Exposed aromatic rings interspersed with charged side chains and backbone polar groups pose a double problem: a binder must cover the nonpolar surface without leaving the polar groups short of partners. The target here, a DUF1905 domain-containing protein from Bacteroidota, presents such a site to a 121-residue nanobody (VHH).

Target sequence: MYEFSAKVWQHTTPGGWYFVTLPQDMSKEIKLYFGKQEEGWGRMKVTALIDNYKWSSAIWFDSKSETYVLPVKAEVRKKFNIDANSEINIKLWV

Starting nanobody: QVQLQESGGGLVQAGGSLRLSCTYSGQISRNFFVGWFRQAPGKERETVATIIWFDDEKQYADAVKGRFTISRDNAKDTVYLEMNSLKPEDTAVYYCASFRISRGGLIDVNWGQGTQVTVSS

Computed backbone of the complex, before any changes:
Amino acid sequence: MYEFSAKVWQHTTPGGWYFVTLPQDMSKEIKLYFGKQEEGWGRMKVTALIDNYKWSSAIWFDSKSETYVLPVKAEVRKKFNIDANSEINIKLWV
Amino acid sequence: QVQLQESGGGLVQAGGSLRLSCTYSGQISRNFFVGWFRQAPGKERETVATIIWFDDEKQYADAVKGRFTISRDNAKDTVYLEMNSLKPEDTAVYYCASFRISRGGLIDVNWGQGTQVTVSS
């Protein structure tokens, strides 16, 4: 179980997707302890929580930065009025 | 290795419809997104529609919203693009791709060979 704050970023394509990046030290720990749980599709299932709103999601590892990324889906962004550069606090269960 | 093969392109009159198919082999599991891109003559390749496998959430370019629908059939290892109300401006080579996204851009991208869509007025 992990908690972190991160700034939301958007990939620059039209209709681009929104993400947060997990801290590098946290990402390396997750990779070390839970890396064998990566399912097909190169992803790890997670449960995410903002405030009182919980949702199922996934993270994937970017080996270049040695961090996991977490997509922030439209439903969550609408509920909390999140856009690019918003800072959000997330609780994450692997 | 993921290998992708497009089909379904062709010549169609404006207002018509086509369904593109992208059949993939190997494990798409290394990539989190599948999508359709297009490149018209003299233009850069652009995103048309993408789908995230995990959440079934879809994103569309503004120019195609309401007219195009991306979908997948995991039993057939196929991603579709239903194109309705086609316009001459939709004329392009359409590519399917599988990929992941990082802050620096698309990573682990696998492109299909492309299929020509030509919309006559």
């Amino acid at each position: 179980m992990y908690e972190f704050s991160a700034k939301v970023w958007q990939h620059t394509t039209p209709g681009g997707w929104y993400f947060v990046t997990l801290p590098q030290d946290m990402s390396k720990e997750i990779k070390l302890y839970f890396g064998k749980q990566e399912e097909g599709w190169g992803r790890m299932k997670v449960t995410a929580l903002i405030d009182n709103y919980k949702w199922s999601s996934a993270i994937w590892f970017d080996s270049k930065s040695e961090t996991y990324v977490l997509p922030v889906k439209a439903e969550v962004r609408k509920k909390f009025n999140i856009d690019a550069n918003s800072e959000i606090n997330i609780k994450l269960w692997v | 290795q993921v290998q992708l093969q497009e089909s379904g392109g062709g010549l169609v009159q404006a207002g018509g419809s086509l369904r593109l198919s992208c059949t993939y082999s190997g494990q798409i599991s290394r990539n989190f997104f599948v999508g359709w891109f297009r490149q018209a003559p003299g233009k850069e390749r652009e995103t048309v529609a993408t789908i995230i496998w995990f959440d079934d959430e879809k994103q569309y370019a503004d120019a195609v919203k309401g007219r195009f629908t991306i979908s997948r059939d995991n039993a057939k290892d196929t991603v579709y693009l239903e194109m309705n109300s086609l316009k001459p401006e939709d004329t392009a080579v359409y590519y399917c791709a599988s990929f992941r996204i990082s802050r620096g851009g698309l990573i682990d991208v696998n492109w299909g060979q492309g299929t020509q869509v030509t919309v006559s007025s």

Residues are numbered sequentially along each chain, not by an antibody scheme. At the start, all three binding loops (CDR1 to CDR3) meet a target face that includes Trp9, Trp17, Phe19, Trp41 and Trp60. Each variant edits the best nanobody so far, called the incumbent. All structures and changes in binding are computed, and none is confirmed by measurement.

## Variant 1

Glutamate 57 to isoleucine with glycine 105 to leucine is computed to be strongly negative for binding. In the incumbent, Glu57 lies against target Trp17, Lys73 and Ala74 and hydrogen-bonds to the Ala74 backbone, while Gly105 grazes target His11. The variant cannot be placed reliably on the target. Loss of the hydrogen bond or crowding by leucine could be responsible, and neither edit is kept.

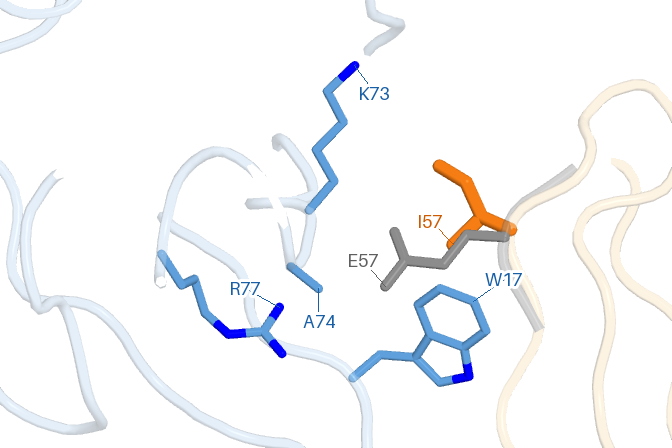
Glutamate 57 to isoleucine, overlaid on the earlier design's pose, with the old side chain gray, the new one orange and target Trp17, Lys73, Ala74 and Arg77 blue. Only one of the repeated predictions is pictured each time, with dashes for its possible hydrogen bonds; the text counts only contacts that most of the models share.

## Variant 2

In the aspartate 55 to tyrosine variant, predicted binding is stronger than in the incumbent. Aspartate only brushes target Lys73, whereas tyrosine rests against it, suggesting that a ring along the lysine's hydrocarbon stem is worth more than a nearby negative charge. This variant becomes the incumbent.

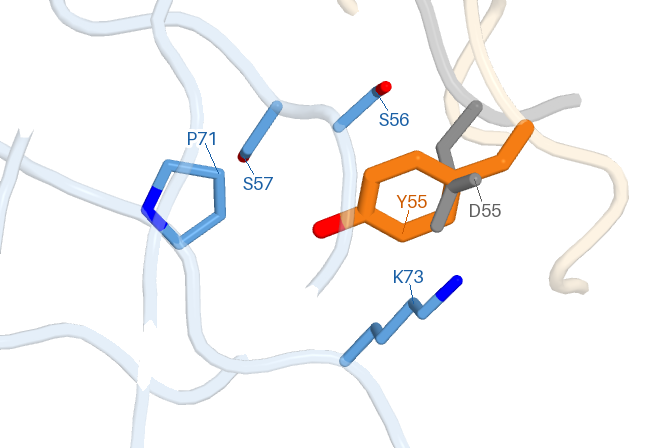
Aspartate 55 to tyrosine, with target Ser56, Ser57, Pro71 and Lys73.

## Variant 3

Together, phenylalanine 32 to glutamine, tyrosine 55 to aspartate and leucine 106 to phenylalanine sharply lower predicted affinity. The incumbent's Phe32 covers target Trp41, Arg43 and Trp60, Tyr55 meets target Lys73, and Leu106 has no lasting contact. No dependable complex emerges, and the edits are dropped. Because the starting design tolerates Asp55, that reversal alone is unlikely to explain the loss.

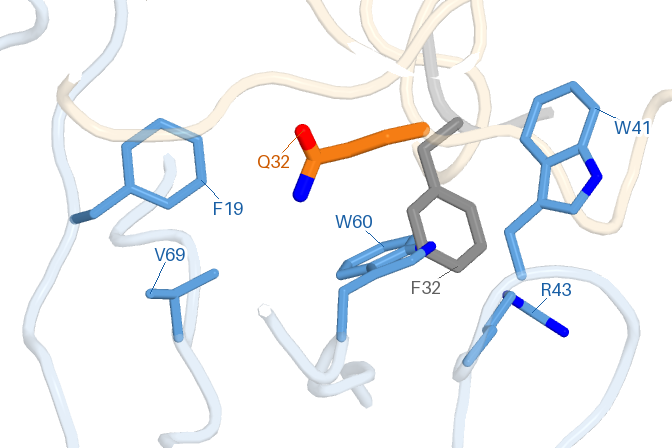
Phenylalanine 32 to glutamine, with target Trp41, Arg43 and Trp60.

## Variant 4

Combining isoleucine 28 to serine, phenylalanine 32 to proline and phenylalanine 54 to methionine is predicted to help binding. Position 28 gains a faint contact with target Gly40. Pro32 keeps target Trp60 but gives up Trp41 and Arg43, and Met54 retains target Ser57, Ala58, Trp60 and Pro71. Binder Tyr55 gains a hydrogen bond to the target's Pro71 backbone, while binder Glu57 loses a salt bridge to target Arg77. The loops may settle more favorably, but no single edit can be credited. All three carry forward.

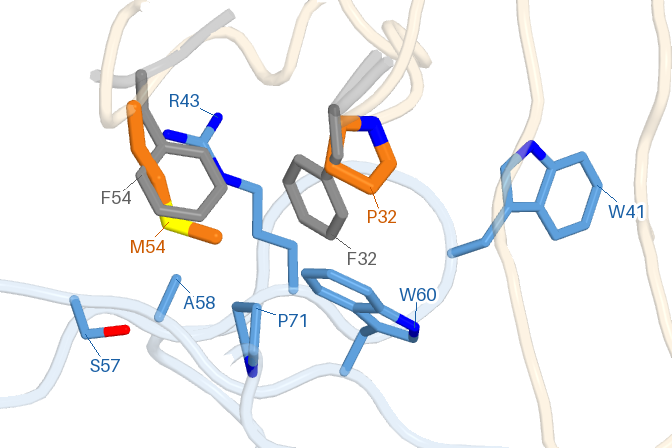
Phenylalanine 54 to methionine and phenylalanine 32 to proline, with target Trp41, Arg43, Trp60 and Pro71.

## Variant 5

The binder with methionine 54 to phenylalanine and tyrosine 55 to aspartate is a weaker predicted hit than the incumbent, which stays. Phe54 keeps methionine's partners and adds target Arg43. Tyr55 hydrogen-bonds to target Trp55, Ser57 and the Pro71 backbone, whereas Asp55 touches only target Lys73. Losing that network is a plausible cause, consistent with variant 2, although the edits are not separated here.

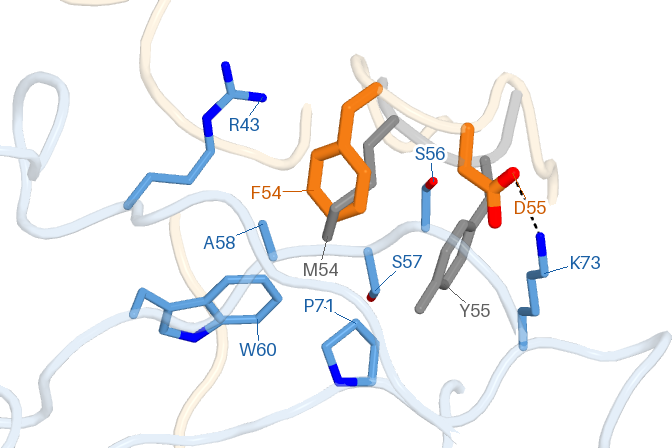
Methionine 54 to phenylalanine and tyrosine 55 to aspartate, with target Arg43, Ser57, Pro71 and Lys73.

## Variant 6

Computed against the incumbent, arginine 103 to glutamate is flat for binding. Both side chains lean on target Trp9, which suggests that this contact tolerates either charge. New hydrogen bonds from Glu103 to target Thr21 and from binder Arg100 to the target's Phe61 backbone bring no evident benefit. The incumbent stays.

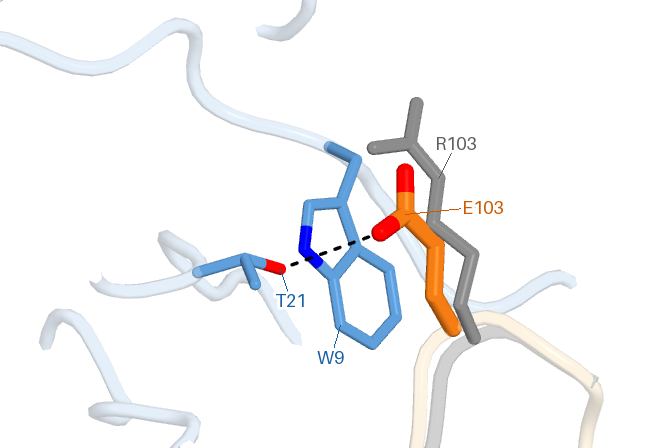
Arginine 103 to glutamate, with target Trp9 and Thr21.

## Variant 7

With isoleucine 52 to glutamate, methionine 54 to phenylalanine and tyrosine 55 to aspartate, modelled binding is weaker than in the incumbent. Position 52 keeps target Trp17 but loses Pro71, Phe54 shifts from target Ala58, Trp60 and Pro71 toward Arg43 and Ser56, and Asp55 scarcely reaches target Lys73. Binder Ser102 also loses its hydrogen bond to target Asp62. Poorer nonpolar coverage by CDR2 may contribute, and the edits are dropped.

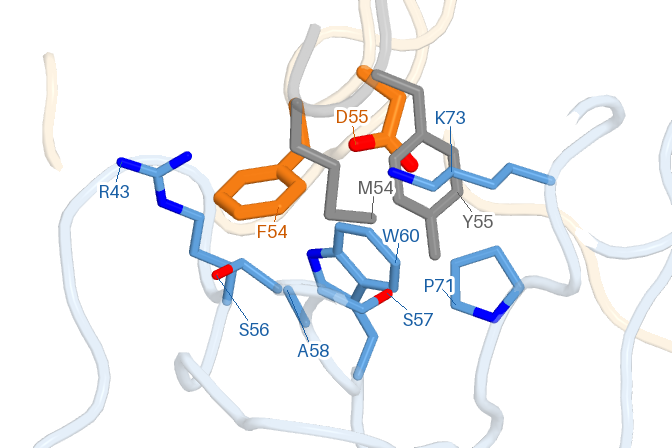
Tyrosine 55 to aspartate and methionine 54 to phenylalanine, with target Arg43, Ser57, Trp60, Pro71 and Lys73.

## Variant 8

Serine 28 to threonine with isoleucine 52 to tryptophan lowers predicted affinity. Thr28 loses the faint contact with target Gly40. Trp52 adds target Val72 and Lys73 to Trp17 and Pro71, but binder Met54 leaves target Ala58, Trp60 and Pro71 for Ser56. The large ring appears to gain contacts at its neighbor's expense. Neither edit is kept.

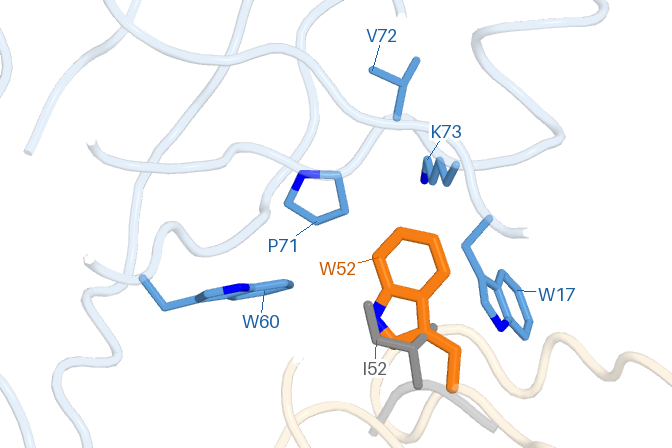
Isoleucine 52 to tryptophan, with target Trp17, Trp60, Pro71, Val72 and Lys73.

## Variant 9

Isoleucine 52 to leucine with arginine 103 to glutamate is expected to help binding. Leucine touches target Trp17 and Pro71, as isoleucine does, and the hydrogen bonds of variant 6 return. Since Glu103 alone is neutral, the gain probably depends on leucine, alone or in combination, although the contacts do not show why. Both edits carry forward.

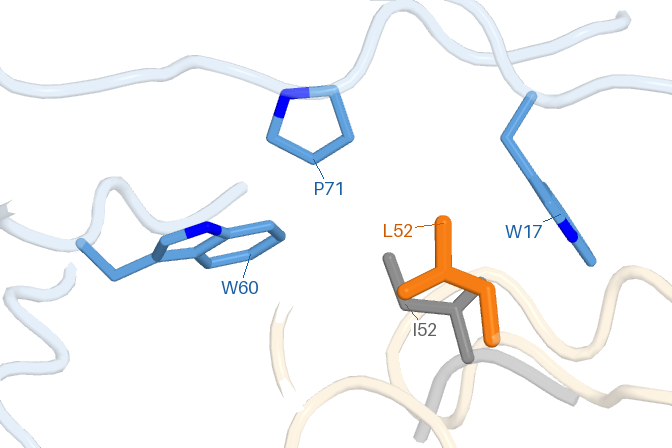
Isoleucine 52 to leucine, with target Trp17, Trp60 and Pro71.

## Variant 10

The binder with tyrosine 55 to histidine is a weaker predicted hit than the incumbent. Histidine hydrogen-bonds to target Ser57 and the Ser56 backbone, but loses all contact with target Trp55 and the bond to the Pro71 backbone. Binder Met54 also leaves target Pro71. The smaller ring seems unable to match tyrosine's reach, and tyrosine stays.

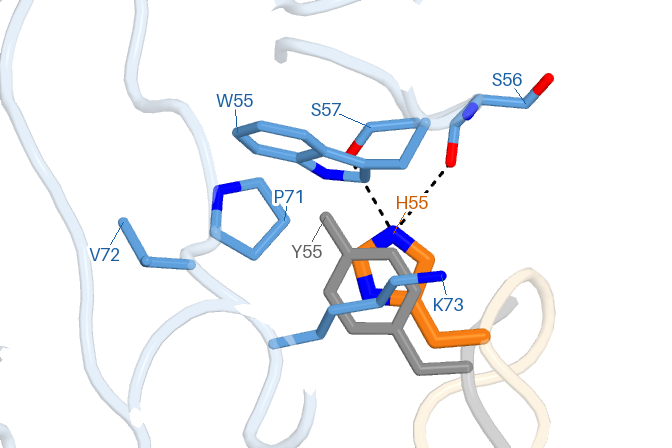
Tyrosine 55 to histidine, with target Trp55, Ser56, Ser57, Pro71 and Lys73.

## Variant 11

Glutamine 59 to glutamate is computed to leave binding about the same. Both residues sit against target Gly15 and Trp17. Glutamate lacks the amide donor and loses the hydrogen bond to the target's Gly16 backbone, so that bond apparently contributes little. The incumbent keeps glutamine.

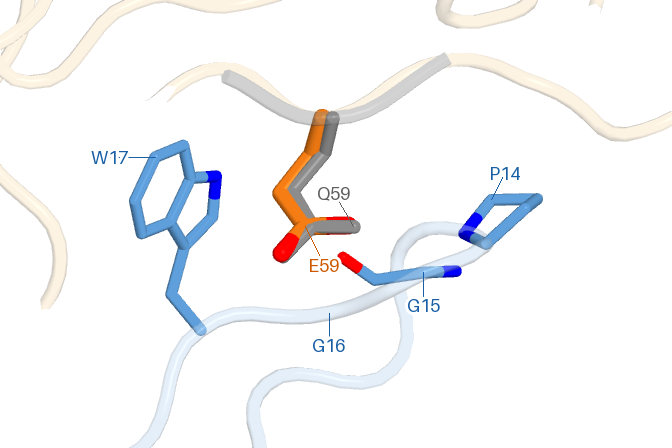
Glutamine 59 to glutamate, with target Pro14, Gly15, Gly16 and Trp17.

## Variant 12

With proline 32 to leucine and glutamate 57 to leucine, predicted binding is far weaker than in the incumbent, which stays. Pro32 contacts target Trp41 and Trp60, and Glu57 bonds to the target's Ala74 backbone, but their replacements yield no trustworthy arrangement. As in variant 1, a nonpolar side chain at position 57 cannot supply that bond, although a second edit again clouds the inference.

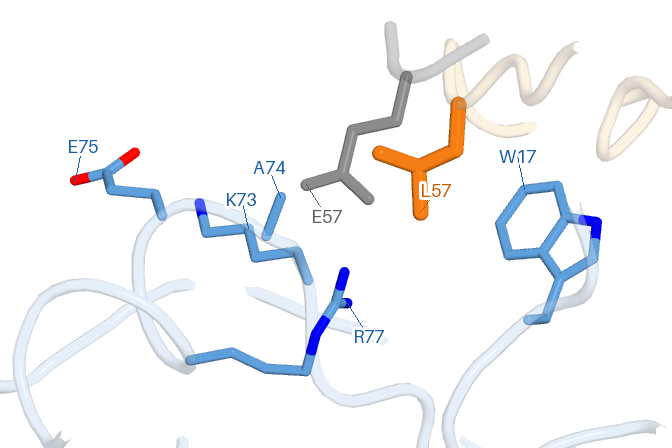
Glutamate 57 to leucine, with target Trp17, Lys73, Ala74 and Arg77.

## Variant 13

Asparagine 31 to glutamine with glycine 104 to serine raises predicted affinity. Position 31 stays against target Trp41. Gly104 has no persistent partner, whereas the serine hydrogen-bonds to target Asp62; meanwhile, binder Leu106 loses contact with target His11. Pairing a hydroxyl with a carboxylate may explain the gain, but neither edit is tested alone. Both carry forward.

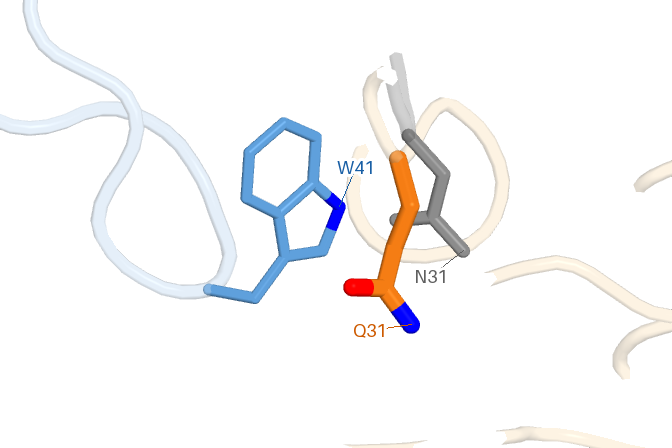
Asparagine 31 to glutamine, with target Trp41.

## Variant 14

Lysine 58 to tyrosine with isoleucine 101 to tryptophan is predicted to hurt binding. Position 58 only skims target Trp17 in either form. Trp101 keeps target His11, Trp17 and Phe19 and its backbone hydrogen bond to target Trp60, but loses Trp9. The bulky indole may fit this aromatic cluster less well than isoleucine. The incumbent stays.

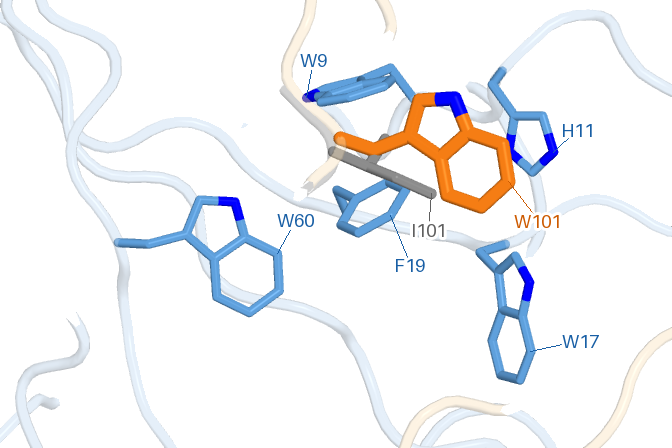
Isoleucine 101 to tryptophan, with target Trp9, His11, Trp17, Phe19 and Trp60.

## Variant 15

The binder with phenylalanine 33 to lysine, isoleucine 101 to threonine and isoleucine 107 to phenylalanine is a far weaker predicted hit. The incumbent's Phe33 covers target Trp17, Phe19 and Trp60, Ile101 shares that cluster, and Ile107 touches target Asp62. The variant has no well-defined binding mode and is dropped. Placing charged and polar groups against the rings is plausibly costly, though individual effects are unresolved.

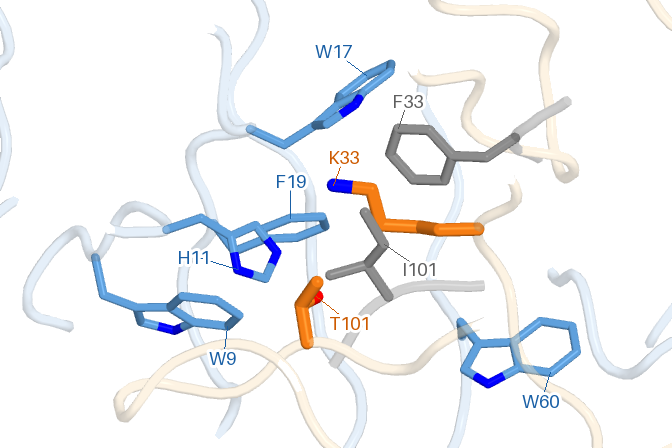
Isoleucine 101 to threonine and phenylalanine 33 to lysine, with target Trp9, Trp17, Phe19 and Trp60.

## Variant 16

Leucine 52 to arginine, tyrosine 55 to lysine and isoleucine 101 to leucine are together computed to be strongly negative for binding. They replace the incumbent's contacts around target Trp17, Pro71 and Lys73, and no reliable complex results. Added positive charge near target Lys73 may be unfavorable, and the conservative edit at position 101 cannot be judged separately. The incumbent stays.

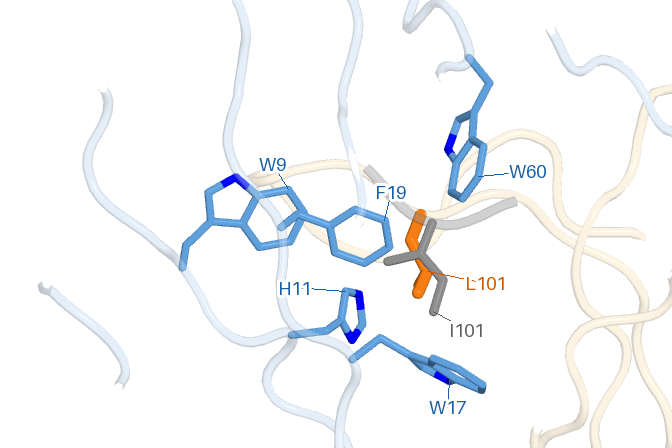
Isoleucine 101 to leucine, with target Trp9, His11, Trp17, Phe19 and Trp60.

## Final design and target preferences

Variant 13 is the best overall, with predicted binding far better than at the start. It carries Ser28, Gln31, Pro32, Leu52, Met54, Tyr55, Glu103 and Ser104, and its interface is modelled with confidence.

Final nanobody: QVQLQESGGGLVQAGGSLRLSCTYSGQSSRQPFVGWFRQAPGKERETVATILWMYDEKQYADAVKGRFTISRDNAKDTVYLEMNSLKPEDTAVYYCASFRISESGLIDVNWGQGTQVTVSS

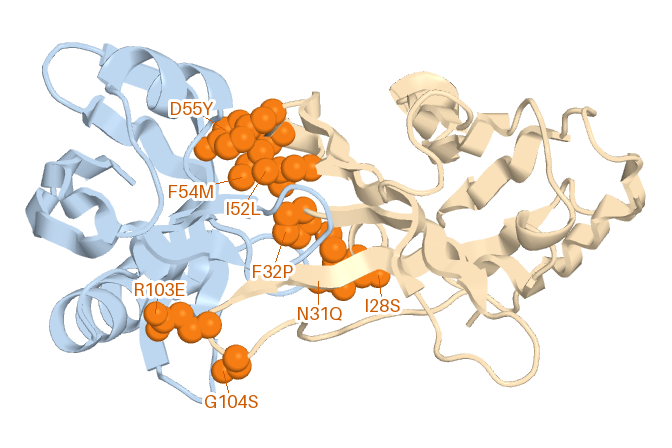
The final complex, with the target pale blue, the binder pale orange and side chains that differ from the start as orange spheres.

The predictions favor a nonpolar center, with binder Phe33 and Ile101 on the target's aromatic cluster, Pro32 beside target Trp41 and Trp60, and medium-sized Leu52 and Met54 around target Pro71. Around this center they favor hydrogen-bonding side chains: tyrosine at position 55, the best-isolated preference, and, more tentatively, glutamate at 57 for the target's Ala74 backbone and serine at 104 for target Asp62. Binder positions 59 and 103 tolerate glutamate.

The predictions argue against aspartate or histidine at binder position 55. On the evidence of combined edits, they also disfavor tryptophan at 52 or 101, aliphatic residues at 57, and charged or polar residues at 33, 52 and 101.